# Nanobody variants against an Imm32 family immunity protein

The starting design is a nanobody (VHH) that lays its CDR3 loop and neighboring framework against an Imm32 family immunity protein from Actinomycetes. All structures and binding effects here are computed predictions, not experimental measurements.

Target sequence: MTGGGVVLKLLREDSTGEMELSGTRSELLILVRDLRIGQGEIDMAKISDPSPYGRSLSRIEIRKASGNLRISSSGDGESLEVEGGLESLALLADNIDGFALEADQDDHLHVDYFPEHDYLADGSESLVVCIEGDAPELS

Starting design: QLQLVESGGGLVQAGGSLRLSCTASGSIGDAGWFRQGPGKEREFVAYISSDGSKTYYADSVKGRFTISRDNAKNTLYLQMNSLKSEDTAVYYCAAGRKGWLAAFVWGKGTRVTVSS

A model of the two together, with the target as the first chain:
Amino acid sequence: MTGGGVVLKLLREDSTGEMELSGTRSELLILVRDLRIGQGEIDMAKISDPSPYGRSLSRIEIRKASGNLRISSSGDGESLEVEGGLESLALLADNIDGFALEADQDDHLHVDYFPEHDYLADGSESLVVCIEGDAPELS
Amino acid sequence: QLQLVESGGGLVQAGGSLRLSCTASGSIGDAGWFRQGPGKEREFVAYISSDGSKTYYADSVKGRFTISRDNAKNTLYLQMNSLKSEDTAVYYCAAGRKGWLAAFVWGKGTRVTVSS
Repeated sequence: MTGGGVVLKLLREDSTGEMELSGTRSELLILVRDLRIGQGEIDMAKISDPSPYGRSLSRIEIRKASGNLRISSSGDGESLEVEGGLESLALLADNIDGFALEADQDDHLHVDYFPEHDYLADGSESLVVCIEGDAPELS
Repeated sequence: QLQLVESGGGLVQAGGSLRLSCTASGSIGDAGWFRQGPGKEREFVAYISSDGSKTYYADSVKGRFTISRDNAKNTLYLQMNSLKSEDTAVYYCAAGRKGWLAAFVWGKGTRVTVSS
């Protein structure tokens, strides 16, 4: 899938915990598949100039557990961790899937915890999902 | 893509009231309002579910702000009463497409300034 091509990128601002995940539609759909399975490790591009964010992360780790999702960075700071029950993982996957289908490069999908969130656990860090560089097919 | 346009912002004295509106280019699912004050991080203000049956508010606005929606007009509202200087911010409408759950795109925002 990712032989010589572009891979997902994740940038993080440590002072706020804000994270931005970006990739092509097909790269986001790989993430969608792994979220629905409830298991996966996805290597990401390390970005040499992460501005305006503080740094880039190298991996996404998805783990099945119970209950609502926790979105966080790992203790070593190199991974985005997404952990929760299959139903909650599928809800996040459905949102990203719909976004990847319909969004353009100016759109941002915001995944932020708020009280009584349908699928995010308290303590989850903010995630923004963006589309990169797919040209539309022309006839 | 779902387009969101906020309106109703402006300058208001403390203790006053203001009503924000957000018109969407199509049907919207779950929706909410977020805000960003000068030099501050973005913060959650209010949430309303697709059918209007669930609402949640940040503690800082509870009892003073009311979120509502008119699905026939694809419009979201925020009634803001008893405004305080701490409420000064750019207010962003947030809404998802139908079928999305608690995930949003944002509008470009409308500025609210509360003066003493």

Numbering is sequential along each chain and follows no antibody scheme. Binder R97, W100, L101 and A103 line a target helix that includes L91, N95, F99 and E102, while binder F104 and W106 meet a strand at target H110. Binder F44, Y47 and Y56 rest against the target loop from F114 to E116, and binder R42 forms a salt bridge with target E18. Each design is compared with the parent, meaning the best design so far.

## CDR3 along the target's strand and helix

F104->H replaces a binder phenylalanine that lies against target F114 and shares a backbone hydrogen bond with target H110. Predicted affinity falls, and the starting design remains the parent. The variant cannot be placed reliably, so its contacts offer no explanation.

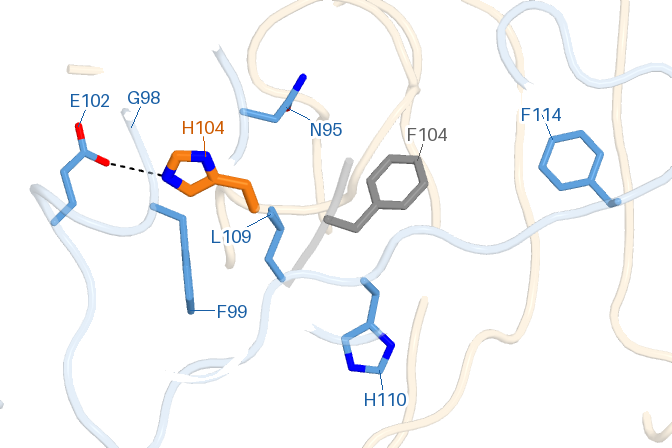
F104->H near target H110 and F114, with the old side chain in gray, the new one in orange and target residues in blue. Here and below, any dashes link polar atoms that lie close in one sampled model; the discussion ignores those that don't recur across predictions.

V105->Y puts a large aromatic side chain where valine only grazes target H108. The replacement is predicted to stabilize the complex, and this design becomes the parent. Tyrosine lies against target F99 and D107 and hydrogen-bonds to target E102, so the gain probably comes from reaching surface that valine is too short to cover.

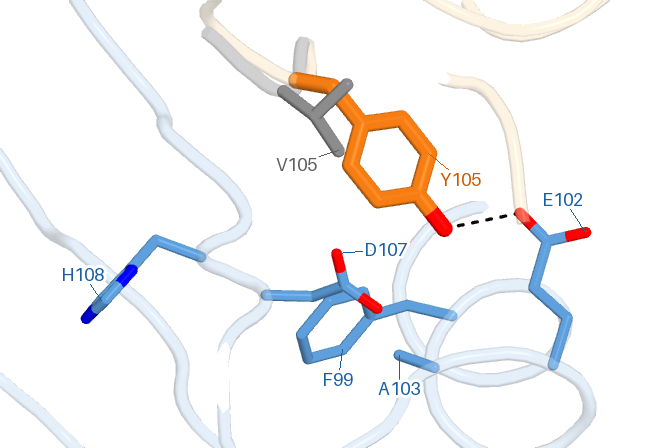
V105->Y with target F99, E102, D107 and H108.

L101->Q exchanges a leucine, which in this parent touches target L91 and Y119, for a polar amide. The calculation favors it, and Q101 is carried forward with Y105. Glutamine keeps both neighbors, and a backbone hydrogen bond to target N95, seen in the starting design, reappears. A polar residue may let this part of the loop settle better against the helix.

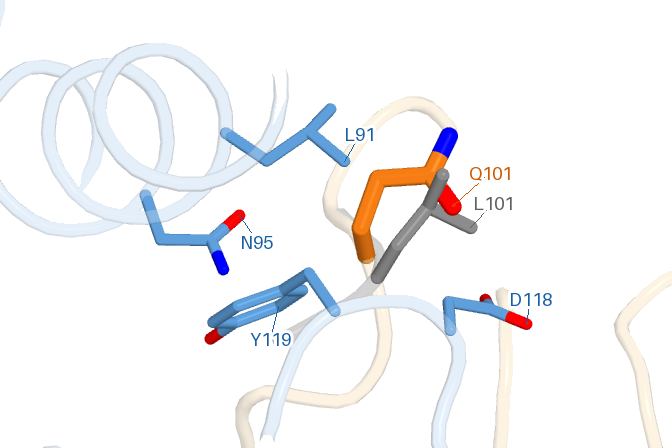
L101->Q among target L91, N95, D118 and Y119.

## The CDR2 region and the target's acidic loop

K54->R swaps one positive side chain for another at a salt bridge with target D118. Predicted affinity is essentially unchanged, so the parent keeps lysine. Arginine forms the same bridge, which suggests that either shape can deliver the charge.

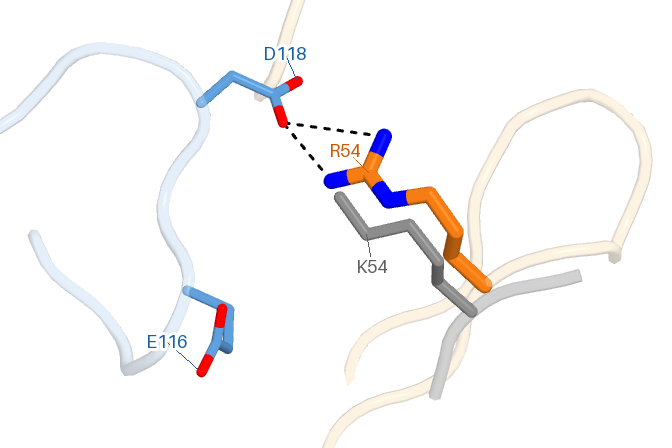
K54->R beside target E116 and D118.

Y47->M substitutes a flexible chain for a binder ring that rests on target F114. The modelled interaction gets weaker, and Y47 stays. Methionine still touches F114, and binder A102 gains a backbone hydrogen bond to target Y119. However, binder K54 loses its salt bridge, and binder Q101 parts from target L91 and Y119. The tyrosine ring may help set how the surrounding interface sits.

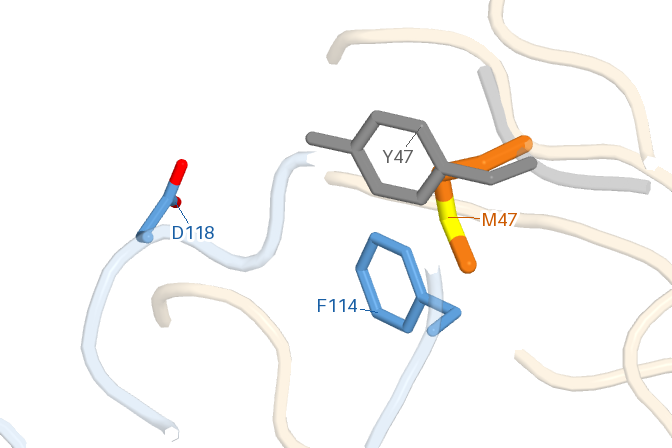
Y47->M with target F114 and D118.

## CDR3 across the center of the site

F104->L puts an aliphatic side chain at the position that pairs with the backbone of target H110 and leans on target F114. This is strongly disfavored by the calculation and is not kept. No dependable binding geometry emerges, though the result hints that hydrophobicity alone is insufficient here.

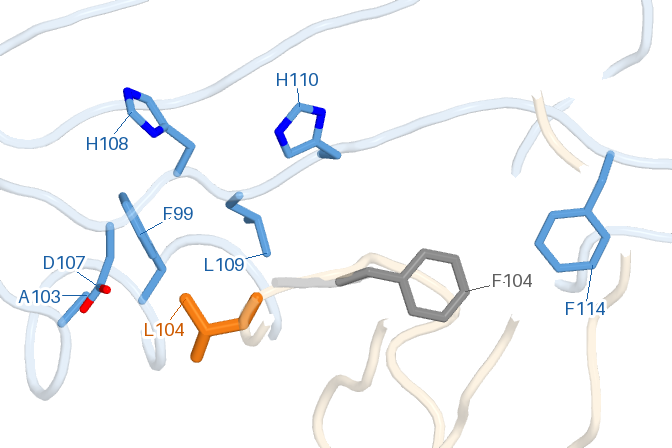
F104->L near target L109, H110 and F114.

Y105->V returns to the starting residue, replacing the tyrosine that contacts target F99, D107 and E102. Predicted affinity falls sharply, so Y105 remains. Valine again just brushes target H108, supporting the idea that tyrosine's reach matters with Q101 present too.

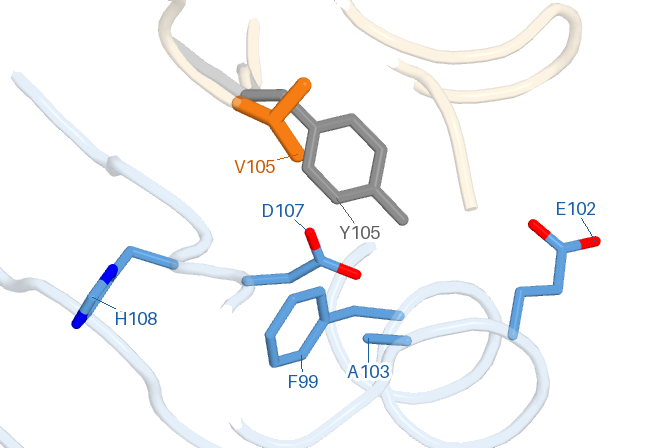
Y105->V beside target F99, E102, D107 and H108.

W100->P replaces a binder tryptophan that spreads over target G98, F99 and L109. The change is predicted to destabilize the complex greatly, and the parent stands. The variant's placement is uncertain. Proline has far less surface than tryptophan and also restricts the backbone, and either could contribute.

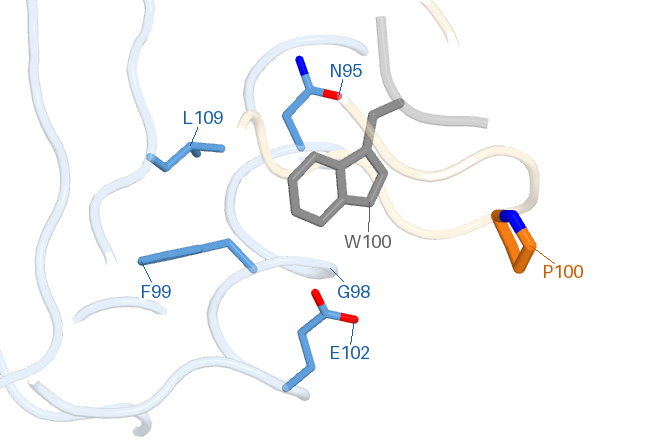
W100->P, laid onto the parent's pose, with target G98, F99 and L109.

A103->S adds a hydroxyl to a binder alanine tucked against target N95 and L109. The calculation disfavors it, and alanine is retained. Serine keeps those contacts and adds hydrogen bonds to target N95 and Y119, so the contacts do not explain the loss. Possibly the new bonds fail to repay the cost of taking a hydroxyl out of water.

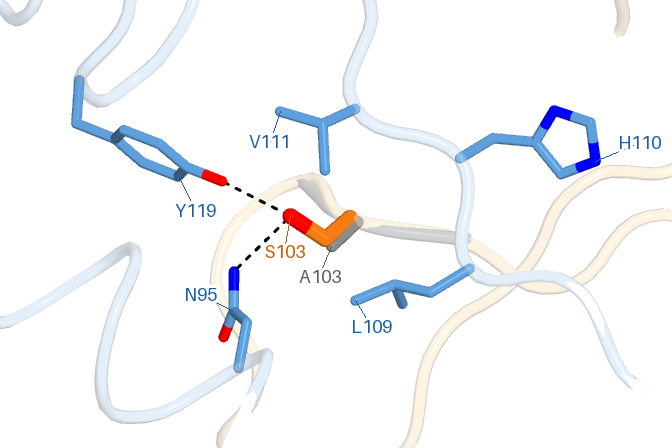
A103->S among target N95, L109 and Y119.

R97->E reverses the charge of a binder arginine that lies along target E102 and forms a salt bridge with it. The modelled interaction gets much weaker, leaving the parent as it is. Glutamate brings a negative charge close to E102, making repulsion a likely cause. Binder Y105 also loses its hydrogen bond to E102, and binder Q101 its contact with target Y119.

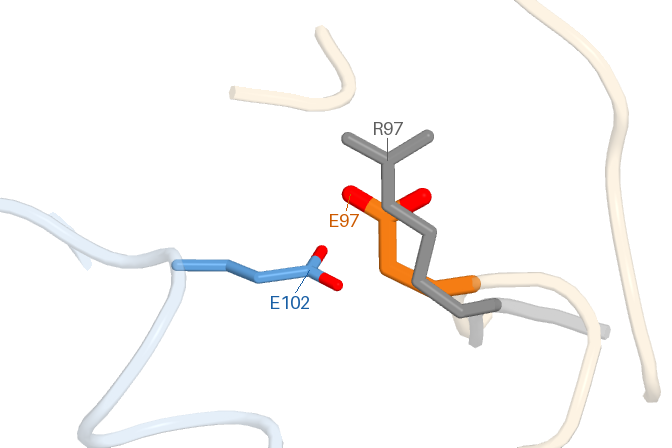
R97->E next to target E102.

F104->M places an unbranched, sulfur-containing chain where phenylalanine meets target F114 and the backbone of target H110. Predicted affinity falls steeply, and F104 is kept. Methionine reaches F114, but the backbone hydrogen bond is gone. Binder K54, W100 and Q101 also lose contact with target D118, G98 and L91, respectively. The phenyl ring seems to hold the loop in a position on which other contacts depend.

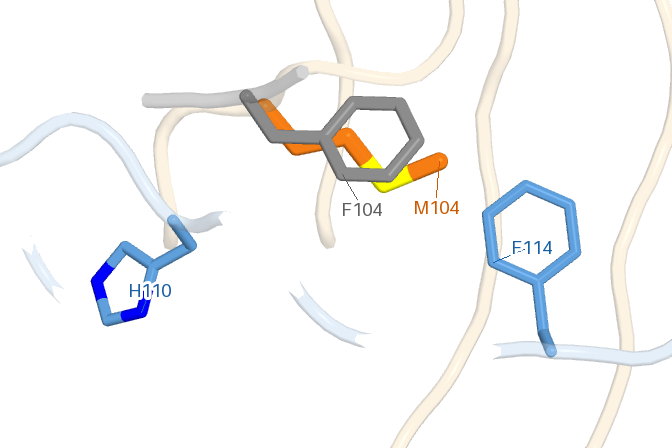
F104->M with target H110 and F114.

## CDR3 and the target helix

Q101->T shortens a polar binder residue that touches target L91 and Y119 and has a backbone hydrogen bond to target N95. Predicted affinity rises, and the new parent carries T101 and Y105. Threonine keeps the N95 bond and the Y119 contact while trading L91 for target D118. Both polar residues outrank leucine, perhaps because these surroundings are largely polar, and threonine's compact, branched shape may also steady the loop.

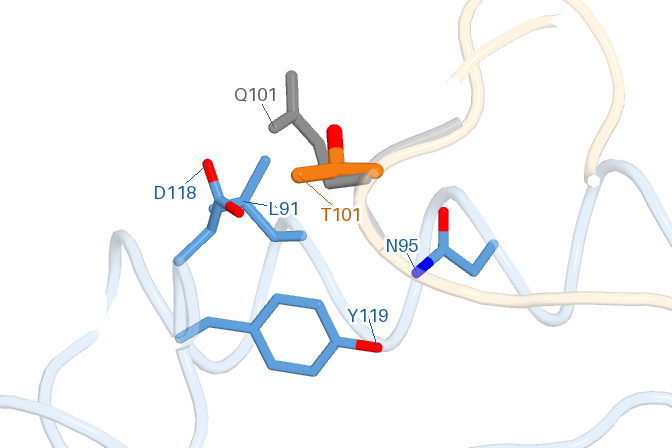
Q101->T among target L91, N95, D118 and Y119.

Y105->W enlarges the binder ring that sits against target F99 and D107 and hydrogen-bonds to target E102. The calculation disfavors this by a wide margin, so tyrosine stays. Tryptophan retains only the D107 contact. Since valine also fares poorly, the site appears to suit tyrosine's particular length and hydroxyl, and extra bulk is no substitute.

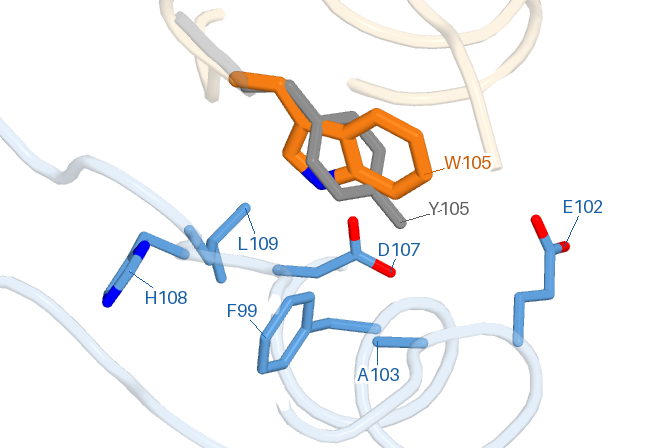
Y105->W near target F99, E102 and D107.

W100->S puts a small polar residue in place of the indole covering target G98, F99 and L109. A large destabilization of the complex is predicted, and the design is set aside. Serine makes only glancing contact with target N95, and binder Y105 loses its hydrogen bond to target E102. A new backbone hydrogen bond from binder A102 to target Y119 apparently cannot offset the lost hydrophobic cover.

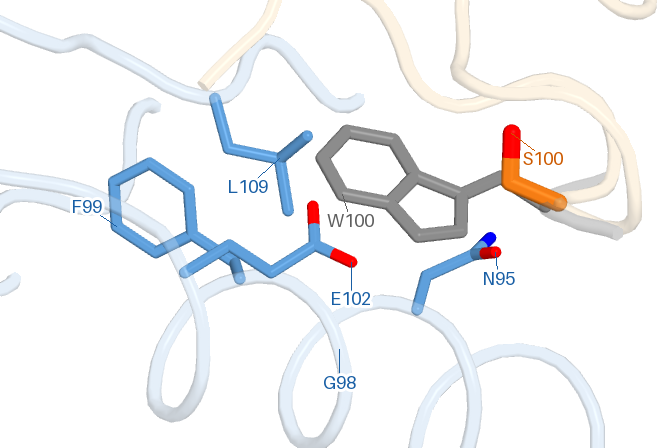
W100->S with target N95, G98, F99 and L109.

W100->M offers the same target patch of G98, F99 and L109 a slimmer hydrophobic chain. The modelled interaction gets weaker, and W100 remains. Methionine holds on to L109 alone, while binder A102 gains contact with target D118 and a backbone hydrogen bond to target Y119. The loss is milder than with serine or proline, plausibly because part of the patch stays covered.

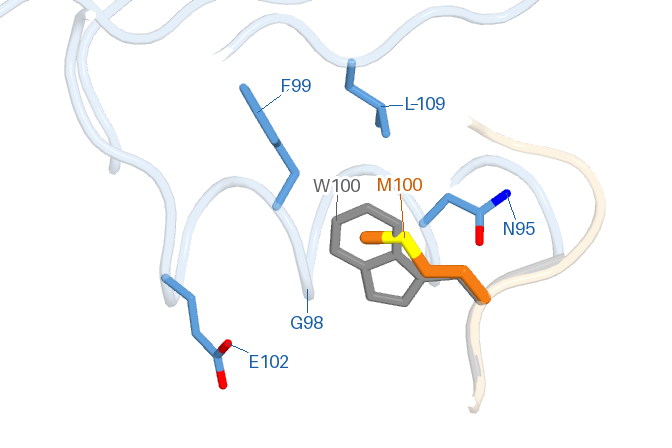
W100->M beside target G98, F99 and L109.

## The flanks of CDR3

F104->H, now in the parent carrying T101 and Y105, again changes the residue that touches target F114 and bonds to the backbone of target H110. This time predicted affinity falls a long way, and the parent is unchanged. Once more there is no trustworthy pose to inspect. Histidine's smaller, more polar ring may be a poor partner for F114.

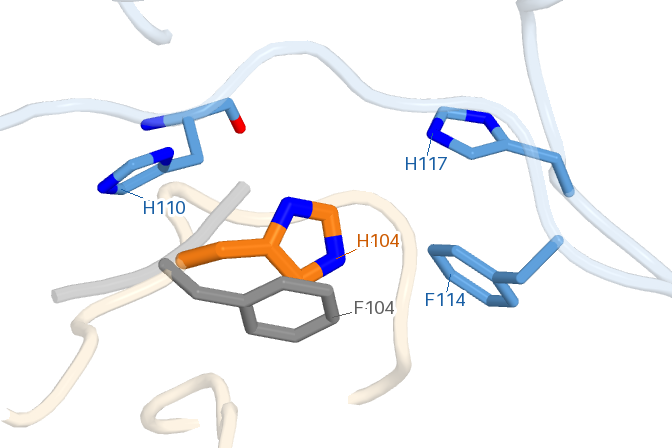
F104->H with target H110, F114 and H117.

R97->Y replaces the arginine of the salt bridge to target E102 with a neutral aromatic residue. The design is heavily disfavored by the calculation, so R97 stays. Tyrosine still touches E102 and hydrogen-bonds to it, but cannot pair charges. Together with the glutamate result, this suggests that the positive charge itself matters.

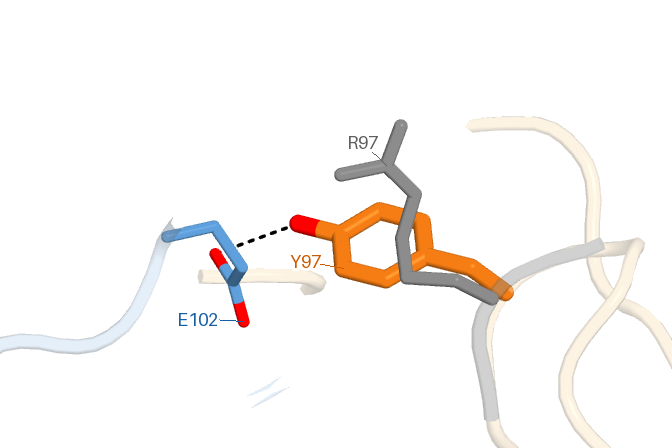
R97->Y next to target E102.

F104->T sets a short, branched polar residue where phenylalanine engages target F114 and the H110 backbone. The modelled interaction gets far weaker, and phenylalanine is retained. The binding arrangement is too uncertain to interpret, although threonine is presumably too small to fill the ring's place.

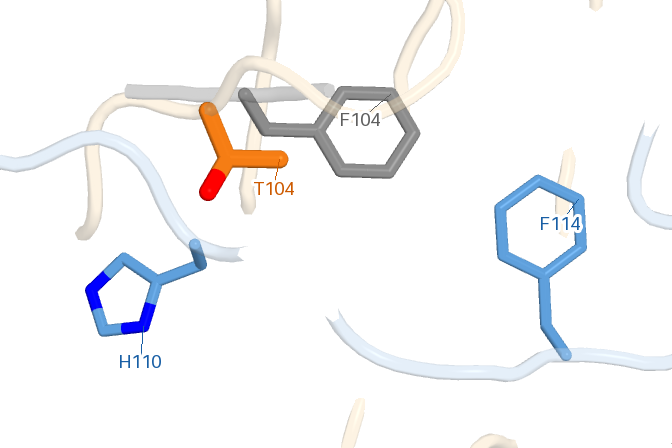
F104->T near target H110 and F114.

## The whole interface

The best design overall is the starting sequence with L101->T + V105->Y. Its predicted affinity is far higher than that of the start, and its interface is modelled with confidence.

Final design: QLQLVESGGGLVQAGGSLRLSCTASGSIGDAGWFRQGPGKEREFVAYISSDGSKTYYADSVKGRFTISRDNAKNTLYLQMNSLKSEDTAVYYCAAGRKGWTAAFYWGKGTRVTVSS

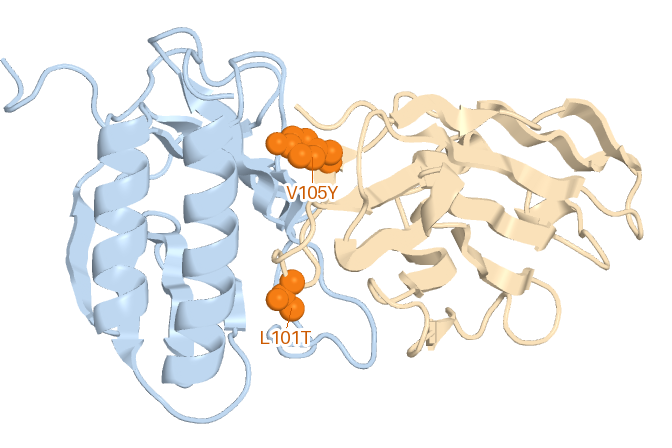
The final complex, with the target in pale blue, the binder in pale orange and the side chains from L101->T + V105->Y as orange spheres.

The predictions favor a binder whose CDR3 covers the target's helix and adjoining strand with closely fitted aromatic residues. Binder W100 supplies a broad hydrophobic face for target G98, F99 and L109. Binder F104 sets a phenyl ring against target F114 while its backbone pairs with target H110. Binder Y105 reaches target F99 and D107 and hydrogen-bonds to target E102. Outside CDR3, binder Y47 is preferred to methionine against target F114.

Around these rings, the calculations favor positive charge facing the target's acids, above all binder R97 opposite target E102. At binder position 54, lysine and arginine serve about equally opposite target D118. Binder position 101 does best with a compact polar threonine, and position 103 with alanine over serine.

The predictions argue against shrinking binder W100, exchanging F104 for an aliphatic or polar residue, putting valine or tryptophan at 105, and removing or reversing the charge at 97. As serine at binder position 103 shows, added hydrogen bonds do not by themselves raise predicted affinity.